# Shaping a minibinder for ribosomal protein uS8m

A histidine juts from a helix near the N terminus of the target, the small ribosomal subunit protein uS8m from sordariomyceta. The site also takes in several arginines and lysines, and a loop rich in threonine, valine and alanine. Our binder is a helical minibinder of 79 residues.

Target sequence: MPIHAITNSCAHLQNAARARLGLTSIPNSKYNLRLALAMHRAGLVSSVTRGGPTPPPPESLLTHESEPVTTANVATRRIWLGLKYWGDKPVMSKLQAVSKPSRKITAKINELEKVARGFRVGHLKGLDLGECLFVSTDLGVLEIREALEKKVGGLVLCRVS

Starting binder sequence: DYPYRPLTEEEHREVERYIEEYIKEYPDKEQAQEVLENYIYYLDDIGNNAMGLAILYKYRRYFDPEVYADLEEFLKENQ

Predicted complex (target, then binder):
């Protein structure tokens, strides 16, 4: 998994939320899609849609079908995320990459159990109240509570609060 | 909506032609890196990491050194 993509996506989404955008996009990769879908399952985003370089129309978000991949559009496709707000505050107000190109952080299932209870394990601080932690596992990208339920660990991607 | 099939050699050359035209029209290095990186992700998605490395090497001048090293490591690990 290219680690710089996680760092870039976290910075971009945080900037988009601070700018109060309704929709924003990240690069179209299977890894970014897995992360976006995990965020959607965790309730952090309202929609996840593949599309082109321009935002999909609001009415199409419910029924939007991806256009075919062609040699002309393959390099410009993106993943569009619907951002959520609690009045004047973003649902995703802070996104912090945990693993970076200079330091990849993995966690076994027993280590994730401790982190979920609020305890520090090595370089991984305990989970704060209302925080989500995303982990790349053999079962895909999972939020820490999903990873614990499925009894898997892996590469720790980012924290979202 | 759907997939991915392995591209032919002609189709790969056509994608490169579109990318080069894009870079020529919009010579911003950051935009050039983004488009090339997206193509590399597509090549990884269809299992053609050898072509991904070839694109990375051919267009090295458009990549931030940190991004280049991370992508090279990633593509080599997936072979």
């Amino acid at each position: 998994m290219p680690i710089h993509a996680i760092t870039n996506s976290c910075a971009h989404l945080q900037n988009a939320a601070r700018a109060r955008l309704g929709l924003t996009s990240i690069p179209n990769s299977k890894y970014n899609l897995r992360l976006a879908l995990a965020m959607h399952r965790a309730g952090l985003v309202s929609s996840v849609t593949r599309g082109g370089p321009t935002p999909p129309p609001p009415e199409s978000l419910l029924t939007h079908e991806s256009e075919p991949v062609t040699t002309a559009n393959v390099a410009t496709r993106r993943i569009w995320l619907g951002l959520k707000y609690w009045g004047d505050k973003p649902v995703m107000s802070k996104l912090q990459a945990v693993s970076k190109p200079s330091r990849k952080i993995t966690a076994k299932i027993n280590e994730l159990e401790k982190v979920a209870r609020g305890f520090r394990v090595g370089h991984l601080k305990g989970l704060d109240l209302g925080e989500c932690l995303f982990v790349s596992t053999d079962l895909g990208v999972l939020e820490i509570r999903e990873a614990l339920e499925k009894k898997v660990g892996g590469l720790v991607l980012c924290r979202v609060s | 909506d759907y997939p991915y099939r392995p591209l032919t050699e002609e189709e790969h050359r056509e994608v490169e032609r579109y990318i080069e035209e894009y870079i020529k029209e919009y010579p911003d290095k950051e935009q050039a890196q983004e488009v090339l990186e997206n193509y590399i992700y597509y090549l990884d998605d269809i299992g053609n990491n050898a072509m991904g490395l070839a694109i990375l090497y051919k267009y090295r001048r458009y990549f931030d050194p940190e991004v280049y090293a991370d992508l090279e490591e990633f593509l080599k690990e997936n072979q």

Every structure and binding effect described here is computed rather than measured. Each mutant is made from the working design, meaning the best binder so far, and is compared with it.

## 1. p.Arg5Pro/p.Tyr18His

Would swapping the starting binder for p.Arg5Pro/p.Tyr18His improve our hit? Yes, the prediction is an improvement.

In binder helix 1, His18 rests against target Thr71 and Ala72, just as the tyrosine does. Neither residue at loop position 5 keeps a lasting target contact, but binder Asp1 gains a salt bridge to target Arg34. Proline may restrain the loop usefully, although neither substitution can be credited alone. Both are carried forward.

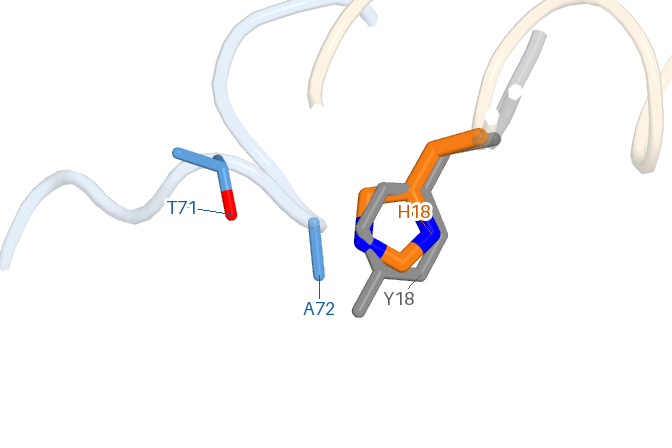
Binder p.Tyr18His, with the old side chain in gray, the new one in orange, and target Thr71 and Ala72 in blue. Dashes in these pictures mark polar contacts in a single prediction; only those that persist from model to model count as bonds in the text.

## 2. p.Glu37Ala/p.Glu73Ala

What happens if we go with p.Glu37Ala/p.Glu73Ala? Predicted binding gets weaker.

Binder Glu37 lies against target His4 and hydrogen-bonds to it, while binder Glu73 forms a salt bridge with target Lys104. Alanine is short and uncharged, and keeps neither partner. Either loss could explain the result, and both glutamates stay.

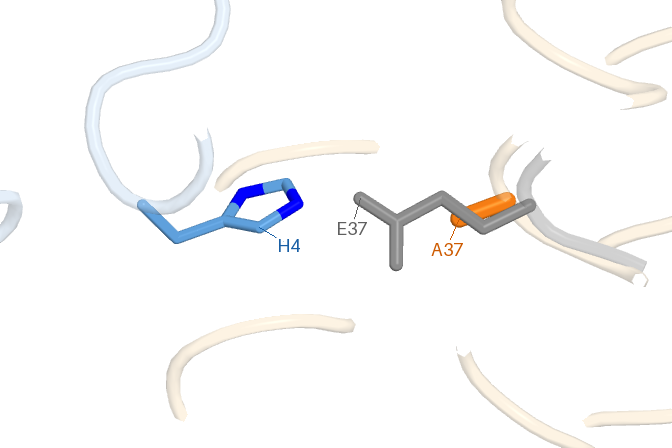
Binder p.Glu37Ala beside target His4.

## 3. p.Glu66Asn

Does p.Glu66Asn improve binding to the target? No, it is predicted to be roughly neutral.

Glu66, in binder helix 4, only grazes target Pro101, and asparagine makes no lasting contact. There seems little to lose here, and the working design stands.

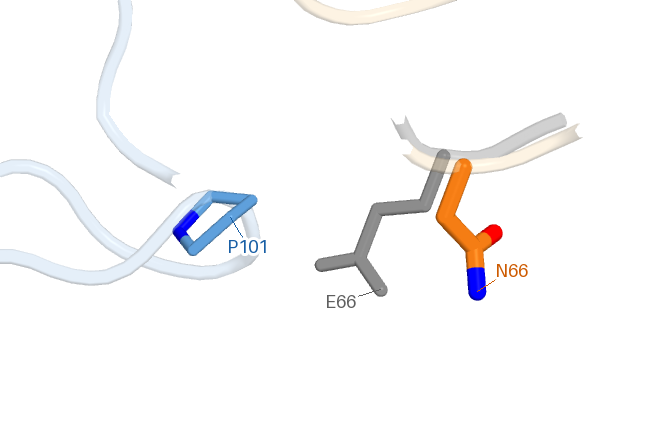
Binder p.Glu66Asn near target Pro101.

## 4. p.Tyr41Ser

What does p.Tyr41Ser do to affinity? Nothing meaningful; computed affinity holds steady.

Tyr41, in binder helix 2, lies against target Pro2 and Ser29, whereas serine merely brushes Asn28 and Ser29. The contacts do not explain why losing the ring costs so little. The working design keeps tyrosine.

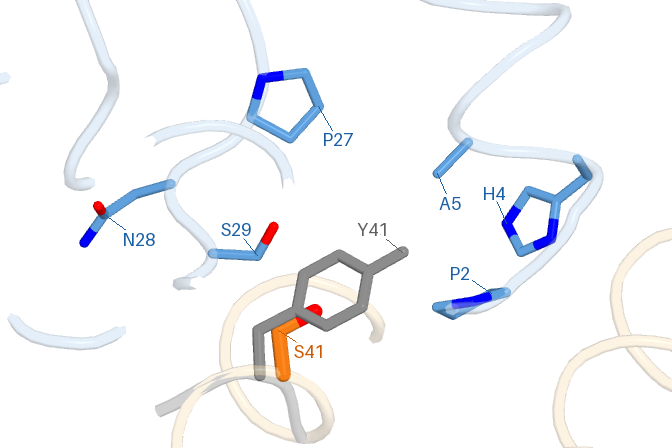
Binder p.Tyr41Ser among target Pro2, His4, Pro27, Asn28 and Ser29.

## 5. p.Asp44Trp

Does p.Asp44Trp compromise binding? Yes, modelled binding suffers.

Binder Asp44 forms a salt bridge with target Lys30, which tryptophan trades for close contact with Lys30 and Tyr31. Binder Asp45 gains a backbone hydrogen bond to target Lys30, but binder Phe74 and Asn78 lose their hold on target Tyr31. The bulky ring may disturb these neighbours as well as removing a charge pair. Aspartate stays.

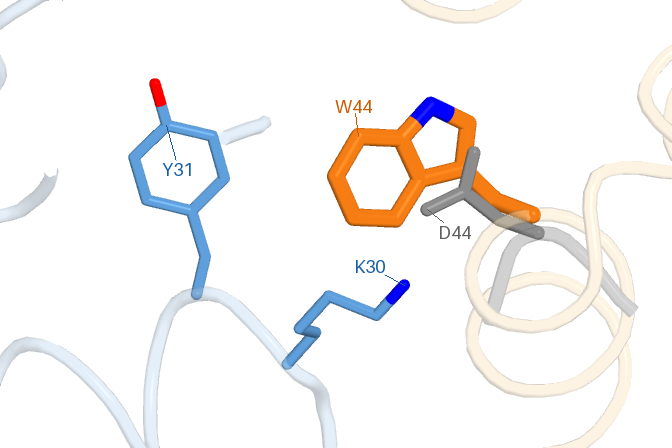
Binder p.Asp44Trp with target Lys30 and Tyr31.

## 6. p.Tyr39Phe/p.Tyr42Met

Would trading the working design for p.Tyr39Phe/p.Tyr42Met improve our hit? No, it is a predicted setback.

Binder position 39 goes from skimming target Ala75 to sitting against Val74 and Ala75. Binder Met42 keeps the contact with target Val74 and adds Thr71, while binder His18 and Tyr22 gain hydrogen bonds to that loop's backbone. However, binder Asp1 loses target Arg34, and binder Tyr4 loses its hydrogen bond to target Asn28 and its packing with Arg50. These losses may outweigh the gains, and neither substitution is kept.

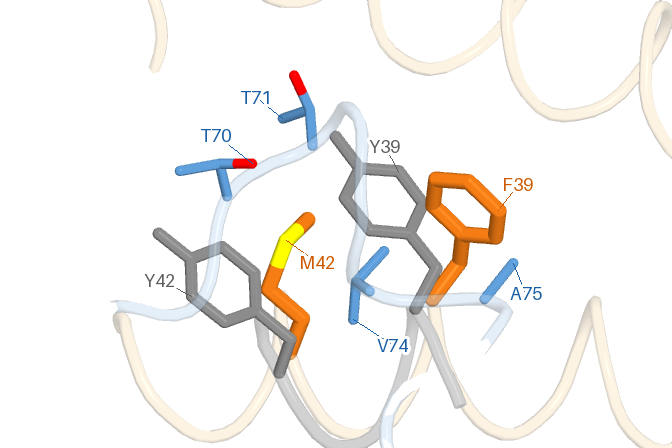
Binder p.Tyr39Phe/p.Tyr42Met with target Thr70, Thr71, Val74 and Ala75.

## 7. p.Tyr4Glu

What happens to binding with p.Tyr4Glu? It is predicted to improve.

In the binder's opening loop, Tyr4 hydrogen-bonds to target Asn28 and Arg50 and touches Val69. Glutamate gives up Val69, keeps the Asn28 hydrogen bond and forms salt bridges with target Arg50 and Arg77. A negative charge probably suits this positive patch better than a neutral ring does. Glu4 joins the working design.

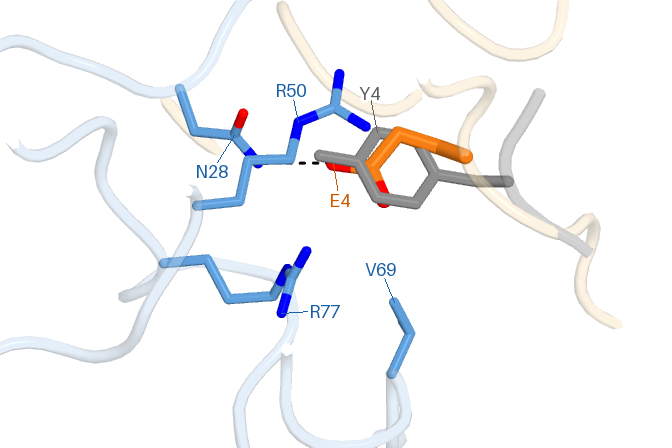
Binder p.Tyr4Glu among target Asn28, Arg50, Val69 and Arg77.

## 8. p.Glu4Asp/p.Asn38Glu

Does p.Glu4Asp/p.Asn38Glu improve binding? No, it makes predicted binding far worse.

Binder Asp4 still reaches target Asn28, Arg50 and Arg77. Binder Glu38 gains a salt bridge to target Arg78 and contact with Pro27, but loses asparagine's hydrogen bond to the Ala75 backbone. Binder Val35 also slips off that alanine. An amide can donate a hydrogen bond where a carboxylate cannot, so position 38 is the likelier cause, though it is not changed alone. The mutant is dropped.

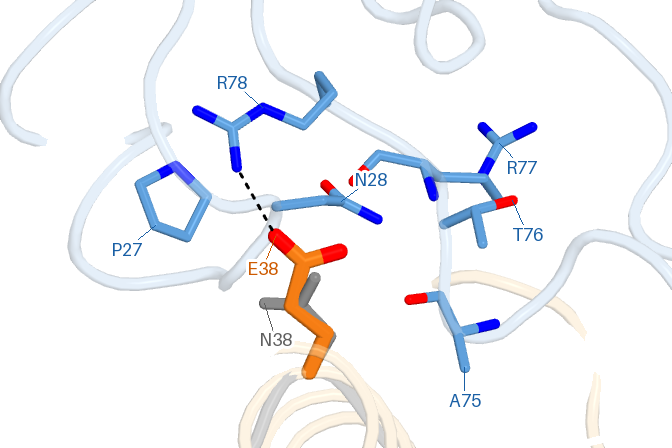
Binder p.Asn38Glu with target Pro27, Ala75, Arg77 and Arg78.

## 9. p.Asn38Met/p.Tyr41His

What does p.Asn38Met/p.Tyr41His do to affinity? It lowers the computed affinity.

Binder Met38 lies along target Ala75, Thr76 and Arg77, but lacks the backbone hydrogen bond. Binder His41 keeps only target Ser29, whereas Tyr41 in this working design also touches Pro2 and Pro27 and hydrogen-bonds to His4. Binder His18 loses target Ala72 too. The result again fits a role for the Asn38 amide, although position 41 may share the cost. Neither substitution is kept.

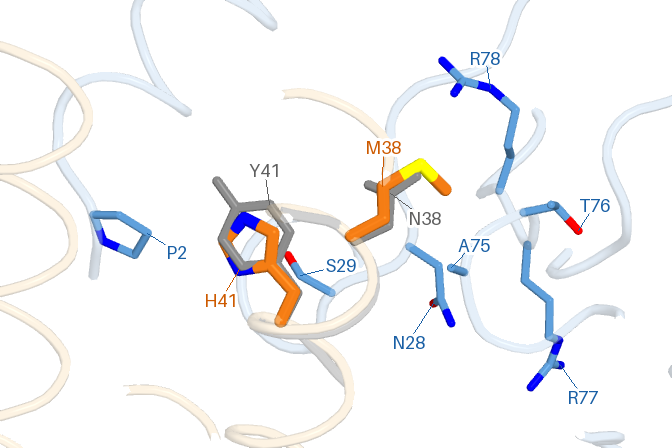
Binder p.Asn38Met/p.Tyr41His with target Pro2, Ser29, Ala75, Thr76 and Arg77.

## 10. p.Val67Ile

Does p.Val67Ile compromise binding? No, predicted binding is intact and about the same.

Valine and isoleucine both rest against target His4 from binder helix 4. The extra carbon apparently fits without finding a new partner, and Val67 stays.

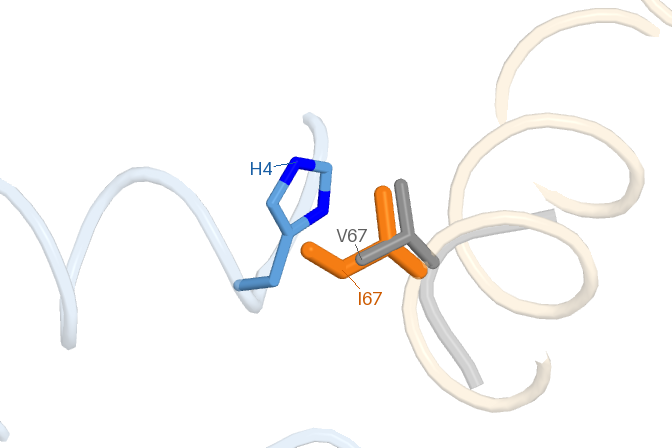
Binder p.Val67Ile next to target His4.

## 11. p.Val15Ala/p.Asp70Glu

Would switching to p.Val15Ala/p.Asp70Glu improve our hit? No, the prediction is a lateral change.

Like aspartate, binder Glu70 hydrogen-bonds to target His4 and to the backbone of Ile3 and His4, suggesting that either acid serves. Binder Ala15 keeps target Thr71 but loses Val74. Elsewhere, binder Tyr22 and Tyr39 gain contact with the same target loop, while the salt bridges to target Lys104 and a contact with Pro27 disappear. These shifts may cancel, and the working design is unchanged.

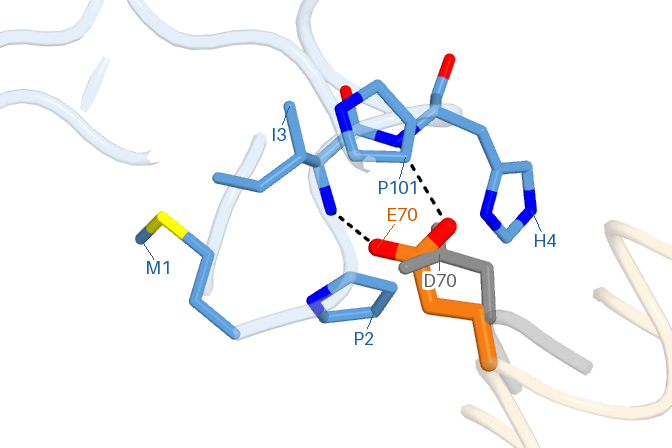
Binder p.Asp70Glu with target Met1, Pro2, Ile3, His4 and Pro101.

## 12. p.Leu7Phe/p.Val15Ala/p.Phe74His

What happens if we choose p.Leu7Phe/p.Val15Ala/p.Phe74His? Modelled binding improves.

Binder Leu7 has no lasting target contact, but phenylalanine spreads across target Val69, Thr70, Thr71 and Val74. Binder His74 preserves the ring contacts with target Met1, Pro2 and Tyr31, and adds hydrogen bonds to Tyr31 and the Met1 backbone. Binder Ala15 again gives up target Val74, and other losses include the salt bridge from binder Asp44 to target Lys30.

The new rings plausibly supply the gain, though neither is tried alone. All three substitutions are carried forward.

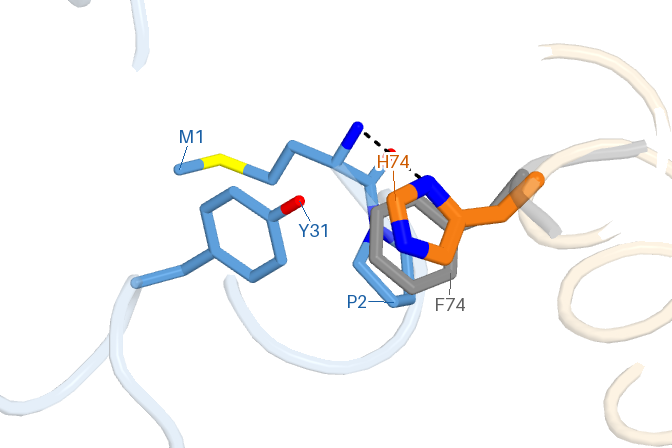
Binder p.Phe74His beside target Met1, Pro2 and Tyr31.

## 13. p.Glu34Lys/p.Val35Ile

Does p.Glu34Lys/p.Val35Ile improve binding? No, the computed effect is roughly neutral.

Reversing the charge at binder position 34 removes a salt bridge with target Arg78. Binder Ile35 settles against target Ala75, which valine only skims. Either the bridge matters little or the added packing offsets its loss. Neither substitution is adopted.

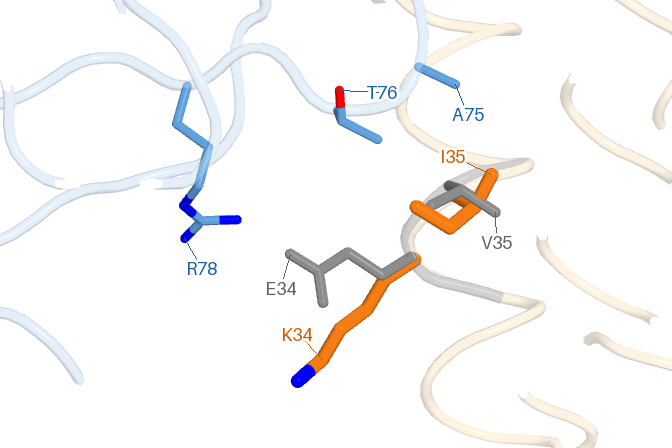
Binder p.Glu34Lys/p.Val35Ile near target Ala75, Thr76 and Arg78.

## 14. p.Tyr41Val

What does p.Tyr41Val do to affinity? It is predicted to lower it.

Binder Val41 retains target Ser29 but loses Pro2 and the hydrogen bond to His4. New links from binder Tyr2 to target His64 and from binder Asp44 to target Lys30 do not compensate. Since serine is tolerated in an earlier design, ring loss alone is an incomplete explanation. Tyrosine lacks the His4 bond in that comparison and may matter more now, or branched valine may fit this helix poorly. Tyr41 stays.

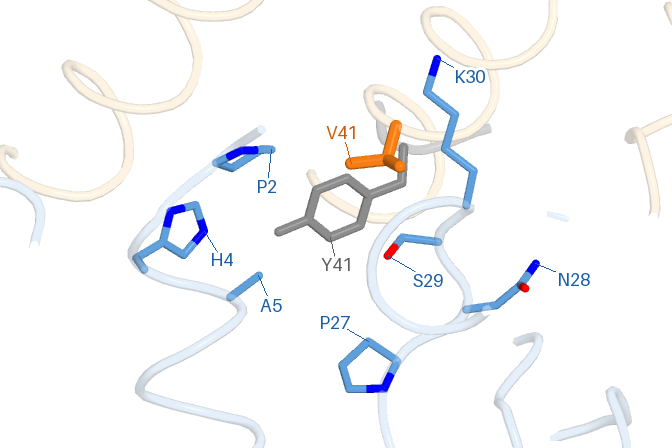
Binder p.Tyr41Val among target Pro2, His4, Pro27, Ser29 and Lys30.

## 15. p.Phe7Arg/p.His18Phe

Does p.Phe7Arg/p.His18Phe compromise binding? Yes, predicted binding is severely weakened.

Binder Arg7 touches target Thr70 and Thr71 and hydrogen-bonds to the Thr70 backbone, but abandons Val69 and Val74. Binder Phe18 keeps histidine's partners, and binder Asp1 regains target Arg34. A flexible, charged side chain is probably poor cover for the valines, although position 18 may also contribute. The mutant is set aside.

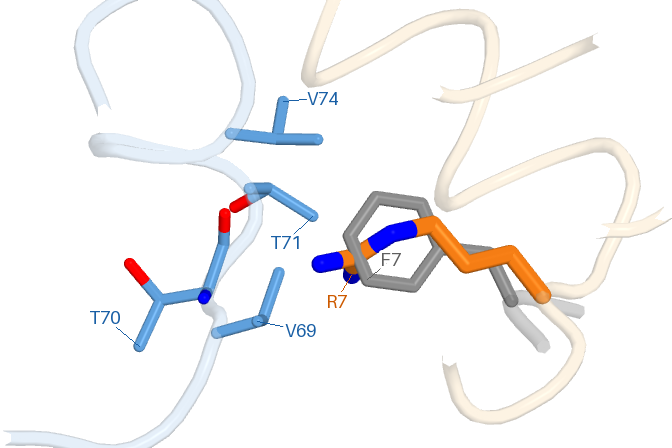
Binder p.Phe7Arg with target Val69, Thr70, Thr71 and Val74.

## 16. p.Glu11Gly/p.Asp44Ala

Would replacing the working design with p.Glu11Gly/p.Asp44Ala improve our hit? No, the prediction is a large setback.

Binder Glu11 leans on target Thr71, which glycine scarcely reaches, and binder Ala44 cannot make aspartate's hydrogen bond to target Tyr31. Binder Phe7 also comes away from target Val69, Thr70 and Thr71. Glycine may loosen helix 1 and unseat that nearby ring, but its effect cannot be separated from alanine's. Both acidic residues stay.

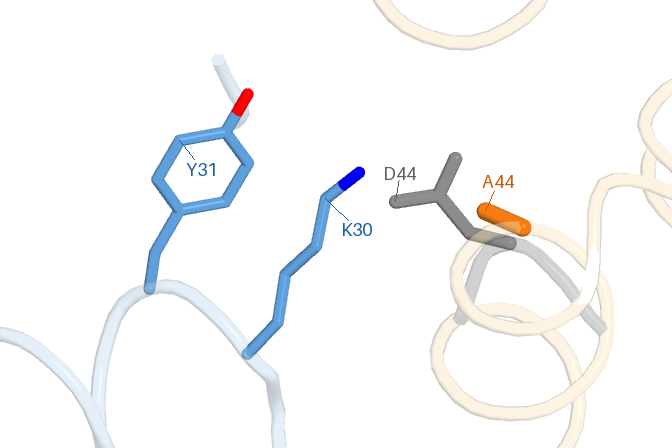
Binder p.Asp44Ala near target Lys30 and Tyr31.

## 17. p.Ile46Val

What happens to binding if we go with p.Ile46Val? Very little; predicted binding is roughly unchanged.

Neither side chain at this position in binder helix 2 makes a lasting target contact, which probably explains the indifference. Ile46 is retained.

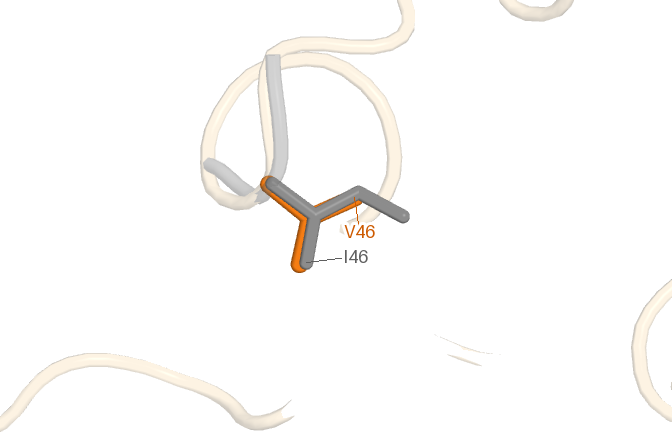
Binder p.Ile46Val, with no target residue close enough to draw.

## The resulting design

The best design is mutant 12, which is predicted to bind far better than the start and has a confidently modelled interface. Altogether it carries p.Tyr4Glu/p.Arg5Pro/p.Leu7Phe/p.Val15Ala/p.Tyr18His/p.Phe74His.

Final binder sequence: DYPEPPFTEEEHREAERHIEEYIKEYPDKEQAQEVLENYIYYLDDIGNNAMGLAILYKYRRYFDPEVYADLEEHLKENQ

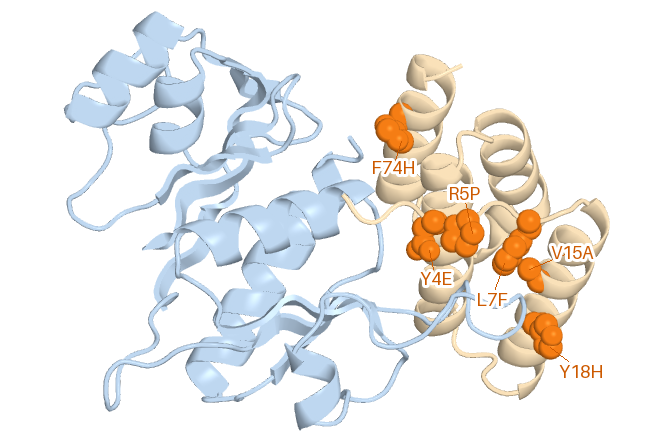
The final complex, with the target in pale blue, the binder in pale orange and side chains that differ from the start as orange spheres.

## What this target wants from a binder

The predictions favor glutamate at binder position 4, facing target Arg50 and Arg77, the only gain traced to a single substitution. Along the target loop from Val69 to Ala75, they favor a hydrophobic ring at binder position 7, with Glu11 nearby, and an asparagine at 38 to hydrogen-bond to the backbone. These loop preferences are inferred from combined substitutions.

Around target His4, the favored binder offers acids at 37 and 70, tyrosine at 41 and an aliphatic side chain at 67. Binder His74 combines packing with hydrogen bonding to target Met1 and Tyr31, while binder Asp44 also meets Tyr31 and binder Glu73 pairs with target Lys104.

The predictions argue against tryptophan at binder position 44 and valine at 41. They also disfavor the paired changes that replace Asn38, put arginine at 7 or glycine at 11, strip the acids from 37 and 73, or exchange the tyrosines at 39 and 42. Positions 46, 66 and 67 tolerate modest changes. An added contact is no guarantee of better predicted binding, so always check what a substitution displaces elsewhere.